Side-chain replacements in an antibody Fv against a DUF952 protein

The target is a DUF952 domain-containing protein from Acetobacteraceae: MSQSLCHVATEADWSAAQAGEVYAPAALARDGFLHCCTEAQLGFVLARHFTGATGLLVLRFDPDRVGAAIEWVRSEPDQDPFPHLFGPLPTAAIVSATPA

The starting Fv, numbered sequentially along each chain, is: VH: EVQLLESGGGLVQPGGSLRLSCAASGFSLNHSLMNWVRQAPGKGLEWVSSIFFSTGLTYYADSLKGRFTISRDNSKNTLYLQMNSLRAEDTAVYYCARFYESRFEIWGQGTLVTVSS VL: QSVLTQPPSASGTPGQRVTISCTGTSSNLGADAEVSWYQQLPGTAPKLLIYGNNKRPSGVPNRFSGSKSGTSASLAISGLRSEDFADYYCGTDGSDPGSYVFGGGTRLEIK

Here is the predicted structure of the unmutated complex.
């Protein structure tokens, strides 16, 4: 049993993904991966990177249903690593999209 | 030691085809957005194409108009560029490079493609 | 014609400081754009010198620095040395997803 991972998306990028079969925002190509987190990390991510932002959704996805490789990267020595998804997120892997 | 090594360059006539390879050692390309960047003799750098190694999602410069195809073989940890309908203006050194957070962090040494009669 | 404009050449003498400019527009070097700089020594591949406008990768000496203001970026090199003879390119994300644009390059001569 694997737990879902999270990705914070804009409403526009989520809407564009629903018109097709994959979520592949411009940031995917700009960063070379999608920034993801665990459910436990979500509060930190929203506070650190998205304070005051509106129009955001949390996409929860099944990591066993993505085709892209996941690398767990530690930005700070004392910090738990965060998952980076090296490719698009298939809409079939997304289990929920809820307001942030 | 992380290294990228290109090969497959050479002399080819206009209209011809050539396949370039880029072998990675010291790391798996599976966690990479890999790229080809070229540089014509005496000229600047020009981005050509990218591929997410694990999924095969690709991006291309508009100027190539479907003449080039980026691909990979995960089992060989190798990136490819198939170049068809080659023209004199495709003469360049071709580099493979790993892209991460808006920058090219790791570069190969390049392989020269010369398109000439 | 490069989307990002750099002077074709620059020069200095050992020990001096030079700057190399990279000028764009609001569409390619706007407020949120991030500029990288690449050094290409003669006969070699480019090497990442500066990223995120002003950050140095490990191993790049602090005499190399970057800055960005408005739609212009600058690479500054202090304490010039003969080994700094190279071509220098700025680069940033292009407008299309996945695309990337480089400046035309600046040949730095050390006299």
């Amino acid at each position: 049993m694997s737990q879902s991972l999270c990705h914070v998306a804009t409403e526009a990028d989520w809407s564009a993904a629903q018109a097709g079969e994959v979520y592949a925002p411009a940031a995917l190509a700009r960063d070379g991966f999608l920034h993801c987190c665990t459910e436990a990390q979500l509060g930190f991510v929203l506070a650190r990177h998205f304070t005051g932002a509106t129009g955001l959704l949390v996409l929860r996805f099944d990591p066993d249903r993505v085709g892209a490789a996941i690398e767990w990267v530690r930005s700070e020595p004392d910090q738990d690593p965060f998952p980076h998804l090296f490719g698009p997120l298939p809409t079939a892997a997304i289990v929920s999209a809820t307001p942030a | 030691e992380v290294q990228l090594l290109e090969s497959g360059g050479g002399l080819v006539q206009p209209g011809g085809s050539l396949r370039l390879s880029c072998a990675a050692s010291g790391f798996s390309l599976n966690h990479s957005l890999m790229n080809w960047v070229r540089q014509a003799p005496g000229k600047g750098l020009e981005w050509v194409s990218s591929i997410f190694f694990s999924t095969g999602l690709t991006y291309y410069a508009d100027s190539l108009k479907g003449r080039f195809t980026i691909s990979r073989d995960n089992s060989k940890n190798t990136l490819y560029l198939q170049m068809n309908s080659l023209r004199a203006e495709d003469t360049a050194v071709y580099y493979c490079a790993r892209f991460y957070e808006s920058r090219f962090e790791i570069w190969g040494q390049g392989t020269l493609v010369t398109v000439s009669s | 014609q490069s989307v990002l404009t750099q002077p074709p050449s620059a020069s200095g003498t050992p020990g001096q400081r030079v700057t190399i400019s990279c000028t764009g527009t609001s569409s390619n070097l706007g407020a949120d754009a991030e500029v990288s700089w690449y050094q290409q020594l003669p006969g070699t591949a480019p090497k990442l010198l500066i990223y995120g406008n002003n950050k140095r990768p490990s191993g790049v000496p602090n005499r190399f620095s970057g800055s960005k203001s408005g739609t212009s970026a600058s690479l500054a090199i202090s304490g010039l040395r003969s080994e700094d003879f190279a071509d220098y390119y700025c680069g940033t994300d292009g407008s299309d997803p996945g695309s990337y644009v480089f400046g035309g390059g600046t040949r730095l001569e050390i006299k």

Nothing here was measured; structures and outcomes alike are computed predictions.

How does VH Y59W affect the starting design? It probably underperforms it by a wide margin. Tyr59 in CDR-H2 rests against Ala29 on a target helix, but with tryptophan no reliable complex is predicted. The larger ring may not fit there. The starting design remains the parent, the best design so far and the basis of the next variant.

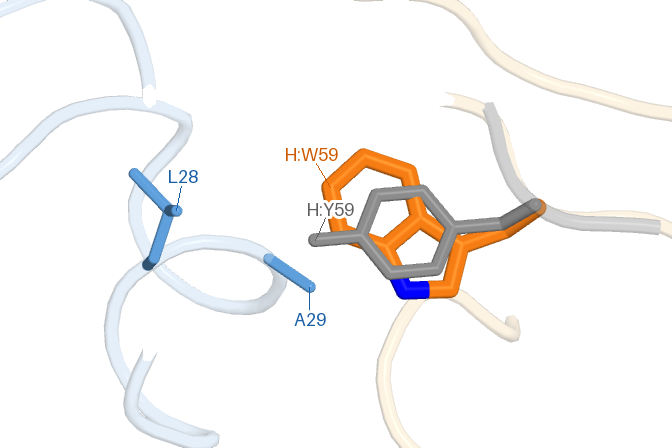
VH Y59W beside target Leu28 and Ala29, with the old side chain gray, the new one orange and target residues blue. Dashes in these pictures mark polar contacts in a single prediction; the text counts only contacts that most of the models share.

Should VH F99K be considered a gain-of-binding variant? Yes, it is predicted to gain binding. Phe99 in CDR-H3 lies against target Arg30. Lysine keeps that contact and adds a hydrogen bond to the backbone of target Ala29, plausibly because its flexible chain can deliver an amine to a carbonyl. This apparently outweighs two losses: VH Tyr100 leaves target Phe86, and VH Ser102 keeps only its backbone-to-backbone bond with target Arg30. This variant becomes the parent.

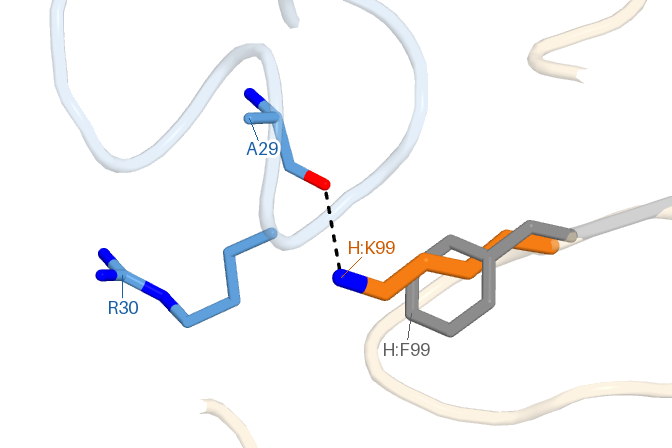
VH F99K with target Ala29 and Arg30.

Does VH S102W retain, exceed or fall short of the parent's binding? It is predicted to fall far short. In CDR-H3, the backbone hydrogen bond between Ser102 and target Arg30 gives way to simple packing. VH Lys99 gains a bond to that arginine's backbone and VH Glu101 gains packing against target Asp31, but these seem poor compensation for accommodating so bulky a ring.

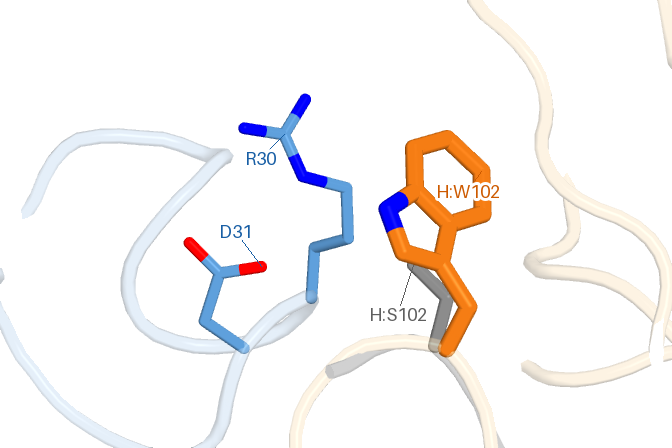
VH S102W with target Arg30 and Asp31.

How does VH S32Y compare with the parent? It probably performs far worse. Ser32 in CDR-H1 only grazes target Phe86, and the tyrosine variant cannot be placed on the target with confidence. A residue that contributes little contact may still need to be small for its loop to sit properly.

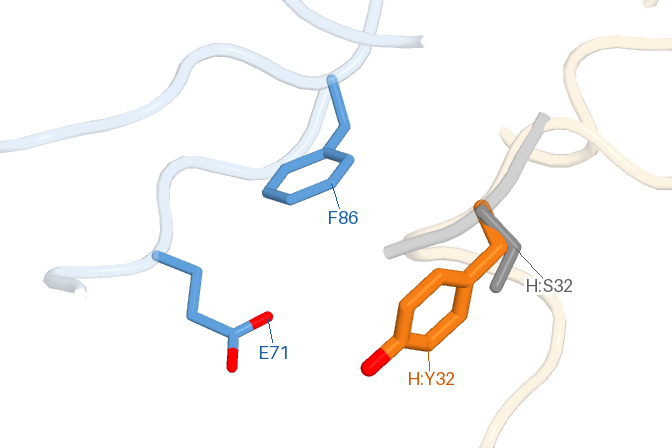
VH S32Y near target Glu71 and Phe86.

Do VH T55V and VL P97V together make a gain-of-binding variant? Yes, modelled binding improves. In CDR-H2, Thr55 touches target Ala68 and Pro88, whereas valine, with a methyl in place of the hydroxyl, settles against target Gly67 and Ala68. In CDR-L3, Pro97 hardly reaches target Ala29, whereas valine meets target Ala26. Both valines seem suited to these small nonpolar surfaces, though neither can be credited alone. Both are carried forward.

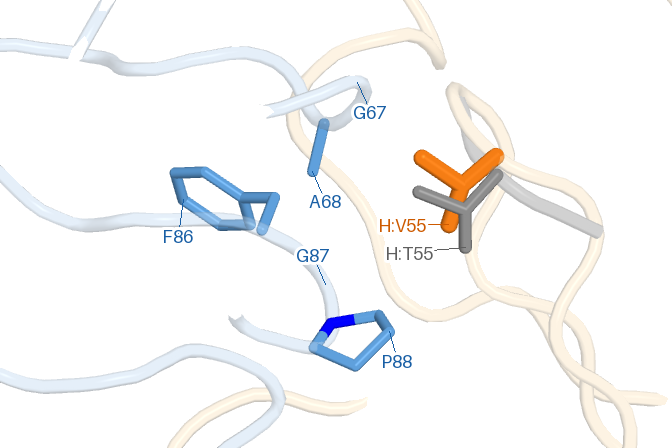
VH T55V with target Gly67, Ala68 and Pro88.

Does VH Y100K exceed the parent's binding, retain it or fall short? It is expected to retain it. Tyrosine and lysine at this CDR-H3 position both lean on target Phe33, suggesting that lysine's hydrocarbon stretch can stand in for the ring. VH Glu101 adds packing against target Asp31, with no evident net benefit. The parent keeps Tyr100.

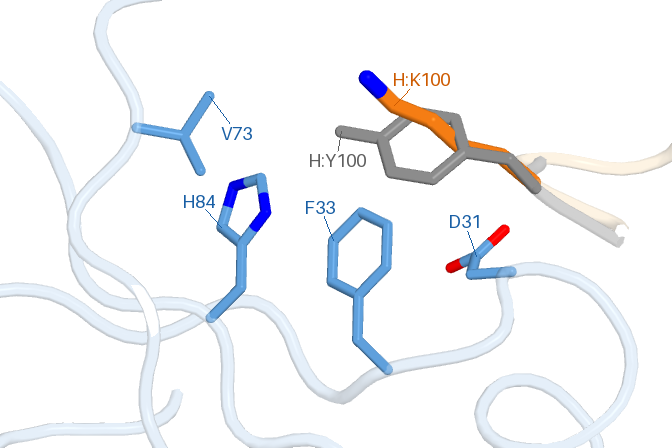
VH Y100K with target Asp31, Phe33, Val73 and His84.

What does VH V55P do to this binder? It probably leaves it far behind the parent. Val55 sits against target Gly67 and Ala68, while proline yields no dependable binding arrangement. Proline restricts the backbone and lacks an amide hydrogen, so it may distort a CDR-H2 turn that accepts both threonine and valine.

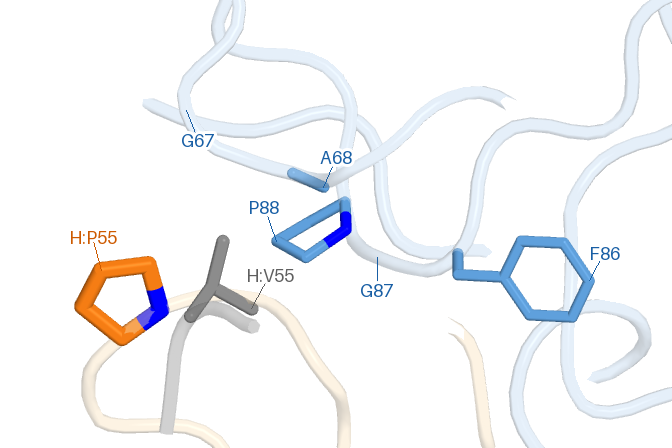
VH V55P laid onto the parent's pose, near target Gly67, Ala68 and Pro88.

Is VH S102N a gain-of-binding variant? No, it is predicted to lose binding. Asparagine preserves serine's backbone hydrogen bond with target Arg30 and also packs against that residue, so the contacts do not explain the loss. Taken with the tryptophan result, it suggests that this position prefers a small side chain. Ser102 stays.

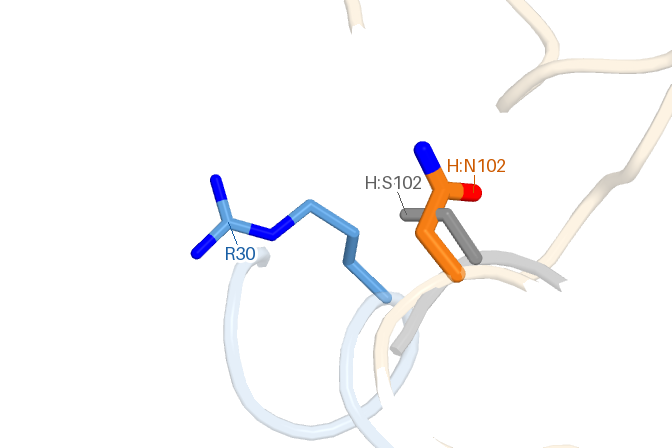
VH S102N beside target Arg30.

Does combining VH F52Y and VH Y59V retain, exceed or fall short of the parent's binding? Its computed binding falls short. Phe52 in CDR-H2 nestles among target Leu28, Gly32, Phe86 and Gly87, and tyrosine keeps only Leu28 and Gly32. Val59 loses Tyr59's contact with target Ala29. VH Leu33 also leaves that alanine and VH Ser54 loses its bond to the target Phe86 backbone, although VH Glu101 gains packing on target Asp31. The added hydroxyl may crowd a snug site, or valine may be too short; the pair cannot separate these causes.

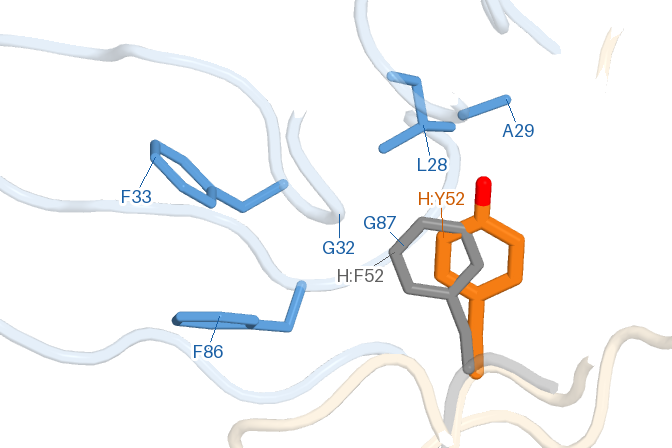
VH F52Y among target Leu28, Gly32, Phe86 and Gly87.

How does VH R98Y with VH S102P fare against the parent? It probably underperforms it greatly. In CDR-H3, Arg98 just brushes target Phe86, and tyrosine finds no lasting contact. Pro102 loses serine's backbone bond and only skims target Arg30 and Asp31, while VH Lys99 stops packing against the arginine. VH His31 gains contact with target Ala69 and a hydrogen bond to target Glu71, without rescuing the variant. Proline may reshape the loop, but either replacement could be responsible.

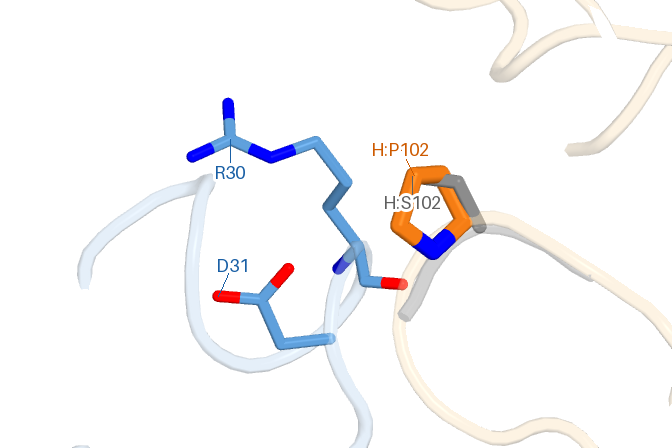
VH S102P with target Arg30 and Asp31.

Should VH K99Y count as a gain of binding? No, modelled binding weakens. Tyrosine packs against target Arg30 and Gly32, and bonds to the backbone of Arg30 where lysine bonds to that of Ala29. Meanwhile VH Leu33 loses target Ala29, and VH Ser54 its bond to target Phe86. Lysine has now outdone both phenylalanine and tyrosine, suggesting that a slender donor fits better here than a ring.

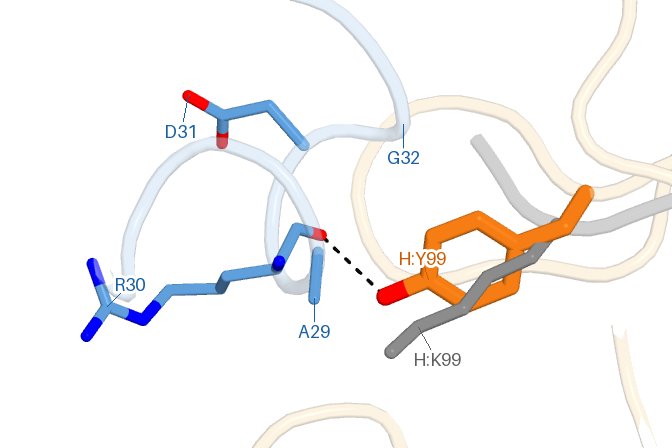
VH K99Y with target Ala29, Arg30, Asp31 and Gly32.

Does VH L33I match, exceed or fall short of the parent's binding? The prediction puts it far short. Leu33 in CDR-H1 lies against target Ala29 and Gly32, and isoleucine gives no trustworthy complex. The two are equal in size, but isoleucine branches closer to the backbone, so shape may matter more than hydrophobicity alone.

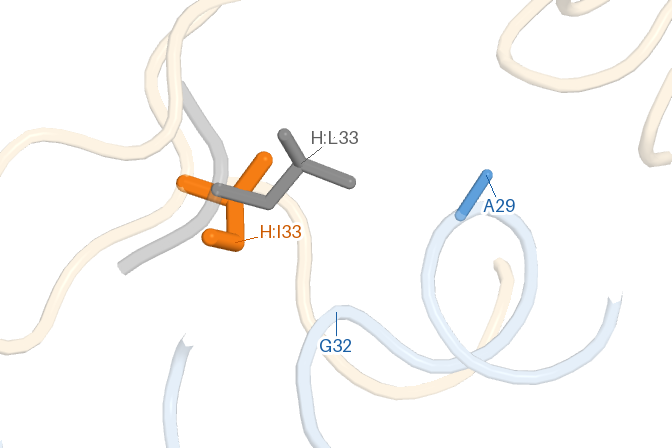
VH L33I with target Ala29 and Gly32.

How does VH L57F affect the binder? It probably outperforms the parent. Leu57 in CDR-H2 touches target Pro88; phenylalanine keeps that contact and extends to target Ala24. Aromatic rings often pack well against proline, and the wider nonpolar contact may explain the gain. VH Ser54 loses its bond to the target Phe86 backbone, which therefore seems dispensable. This variant becomes the parent.

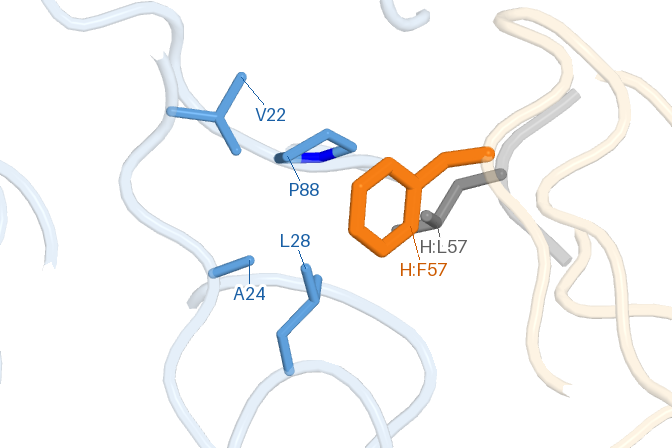
VH L57F with target Val22, Ala24, Leu28 and Pro88.

Is VH L33G a gain-of-binding variant? No, a large loss is predicted. Leucine's contacts with target Ala29 and Gly32 vanish, the Fv shifts, and VH Phe52 comes away from target Leu28, Phe86 and Gly87. A new hydrogen bond from VH His31 to target Glu71 does not compensate. Leu33 appears to help seat its neighbours as well as touch the target.

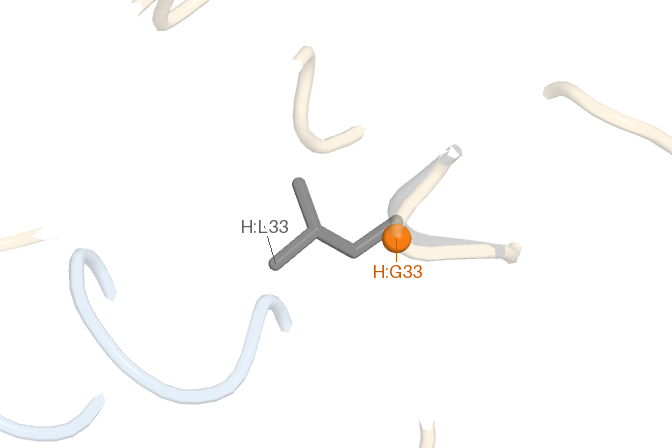
VH L33G, with the parent laid onto the variant's pose and no target residue near enough to draw.

With VH Phe57 in place, does VH Y100K retain, exceed or fall short of the parent's binding? It is again expected to retain it. Either side chain rests on target Phe33, which supports the idea that this contact does not require a ring. Tyr100 is kept.

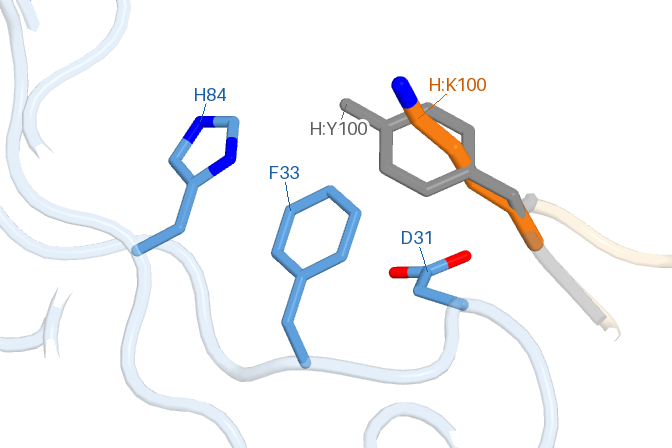
VH Y100K with target Asp31, Phe33 and His84.

The best design carries VH T55V, L57F and F99K with VL P97V. It has a confidently modelled interface and is predicted to be far better than the start. Its sequence is: VH: EVQLLESGGGLVQPGGSLRLSCAASGFSLNHSLMNWVRQAPGKGLEWVSSIFFSVGFTYYADSLKGRFTISRDNSKNTLYLQMNSLRAEDTAVYYCARKYESRFEIWGQGTLVTVSS VL: QSVLTQPPSASGTPGQRVTISCTGTSSNLGADAEVSWYQQLPGTAPKLLIYGNNKRPSGVPNRFSGSKSGTSASLAISGLRSEDFADYYCGTDGSDVGSYVFGGGTRLEIK

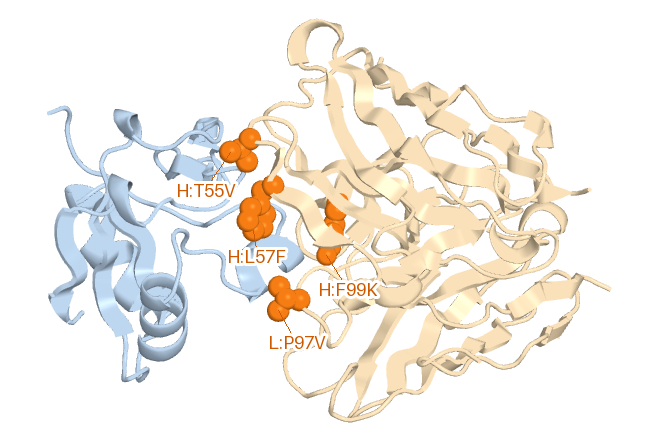
The final complex, with the target pale blue, the Fv pale orange and side chains that differ from the start as orange spheres.

The predictions favor a binder that combines backbone hydrogen bonds along target Ala29 to Asp31 with closely fitted nonpolar packing nearby. In VH CDR-H3, that means a flexible donor, Lys99, reaching target Ala29, while the backbones of Glu101 and a small Ser102 pair with target Asp31 and Arg30. VH position 100 accepts tyrosine or lysine against target Phe33.

For packing, they favor VH Leu33 against target Ala29 and Gly32, VH Tyr59 on target Ala29, and an aromatic VH Phe57 spanning target Ala24 and Pro88. They also support VH Phe52 between target Leu28 and Phe86, VH Val55 by target Ala68 and VL Val97 by target Ala26, although those preferences rest largely on paired replacements.

They disfavor bulk at VH 32 and 102, tryptophan at VH 59, aromatic rings at VH 99, proline at VH 55 and possibly 102, and reshaping or removing the side chain of VH Leu33. An added contact alone is no assurance of better predicted binding.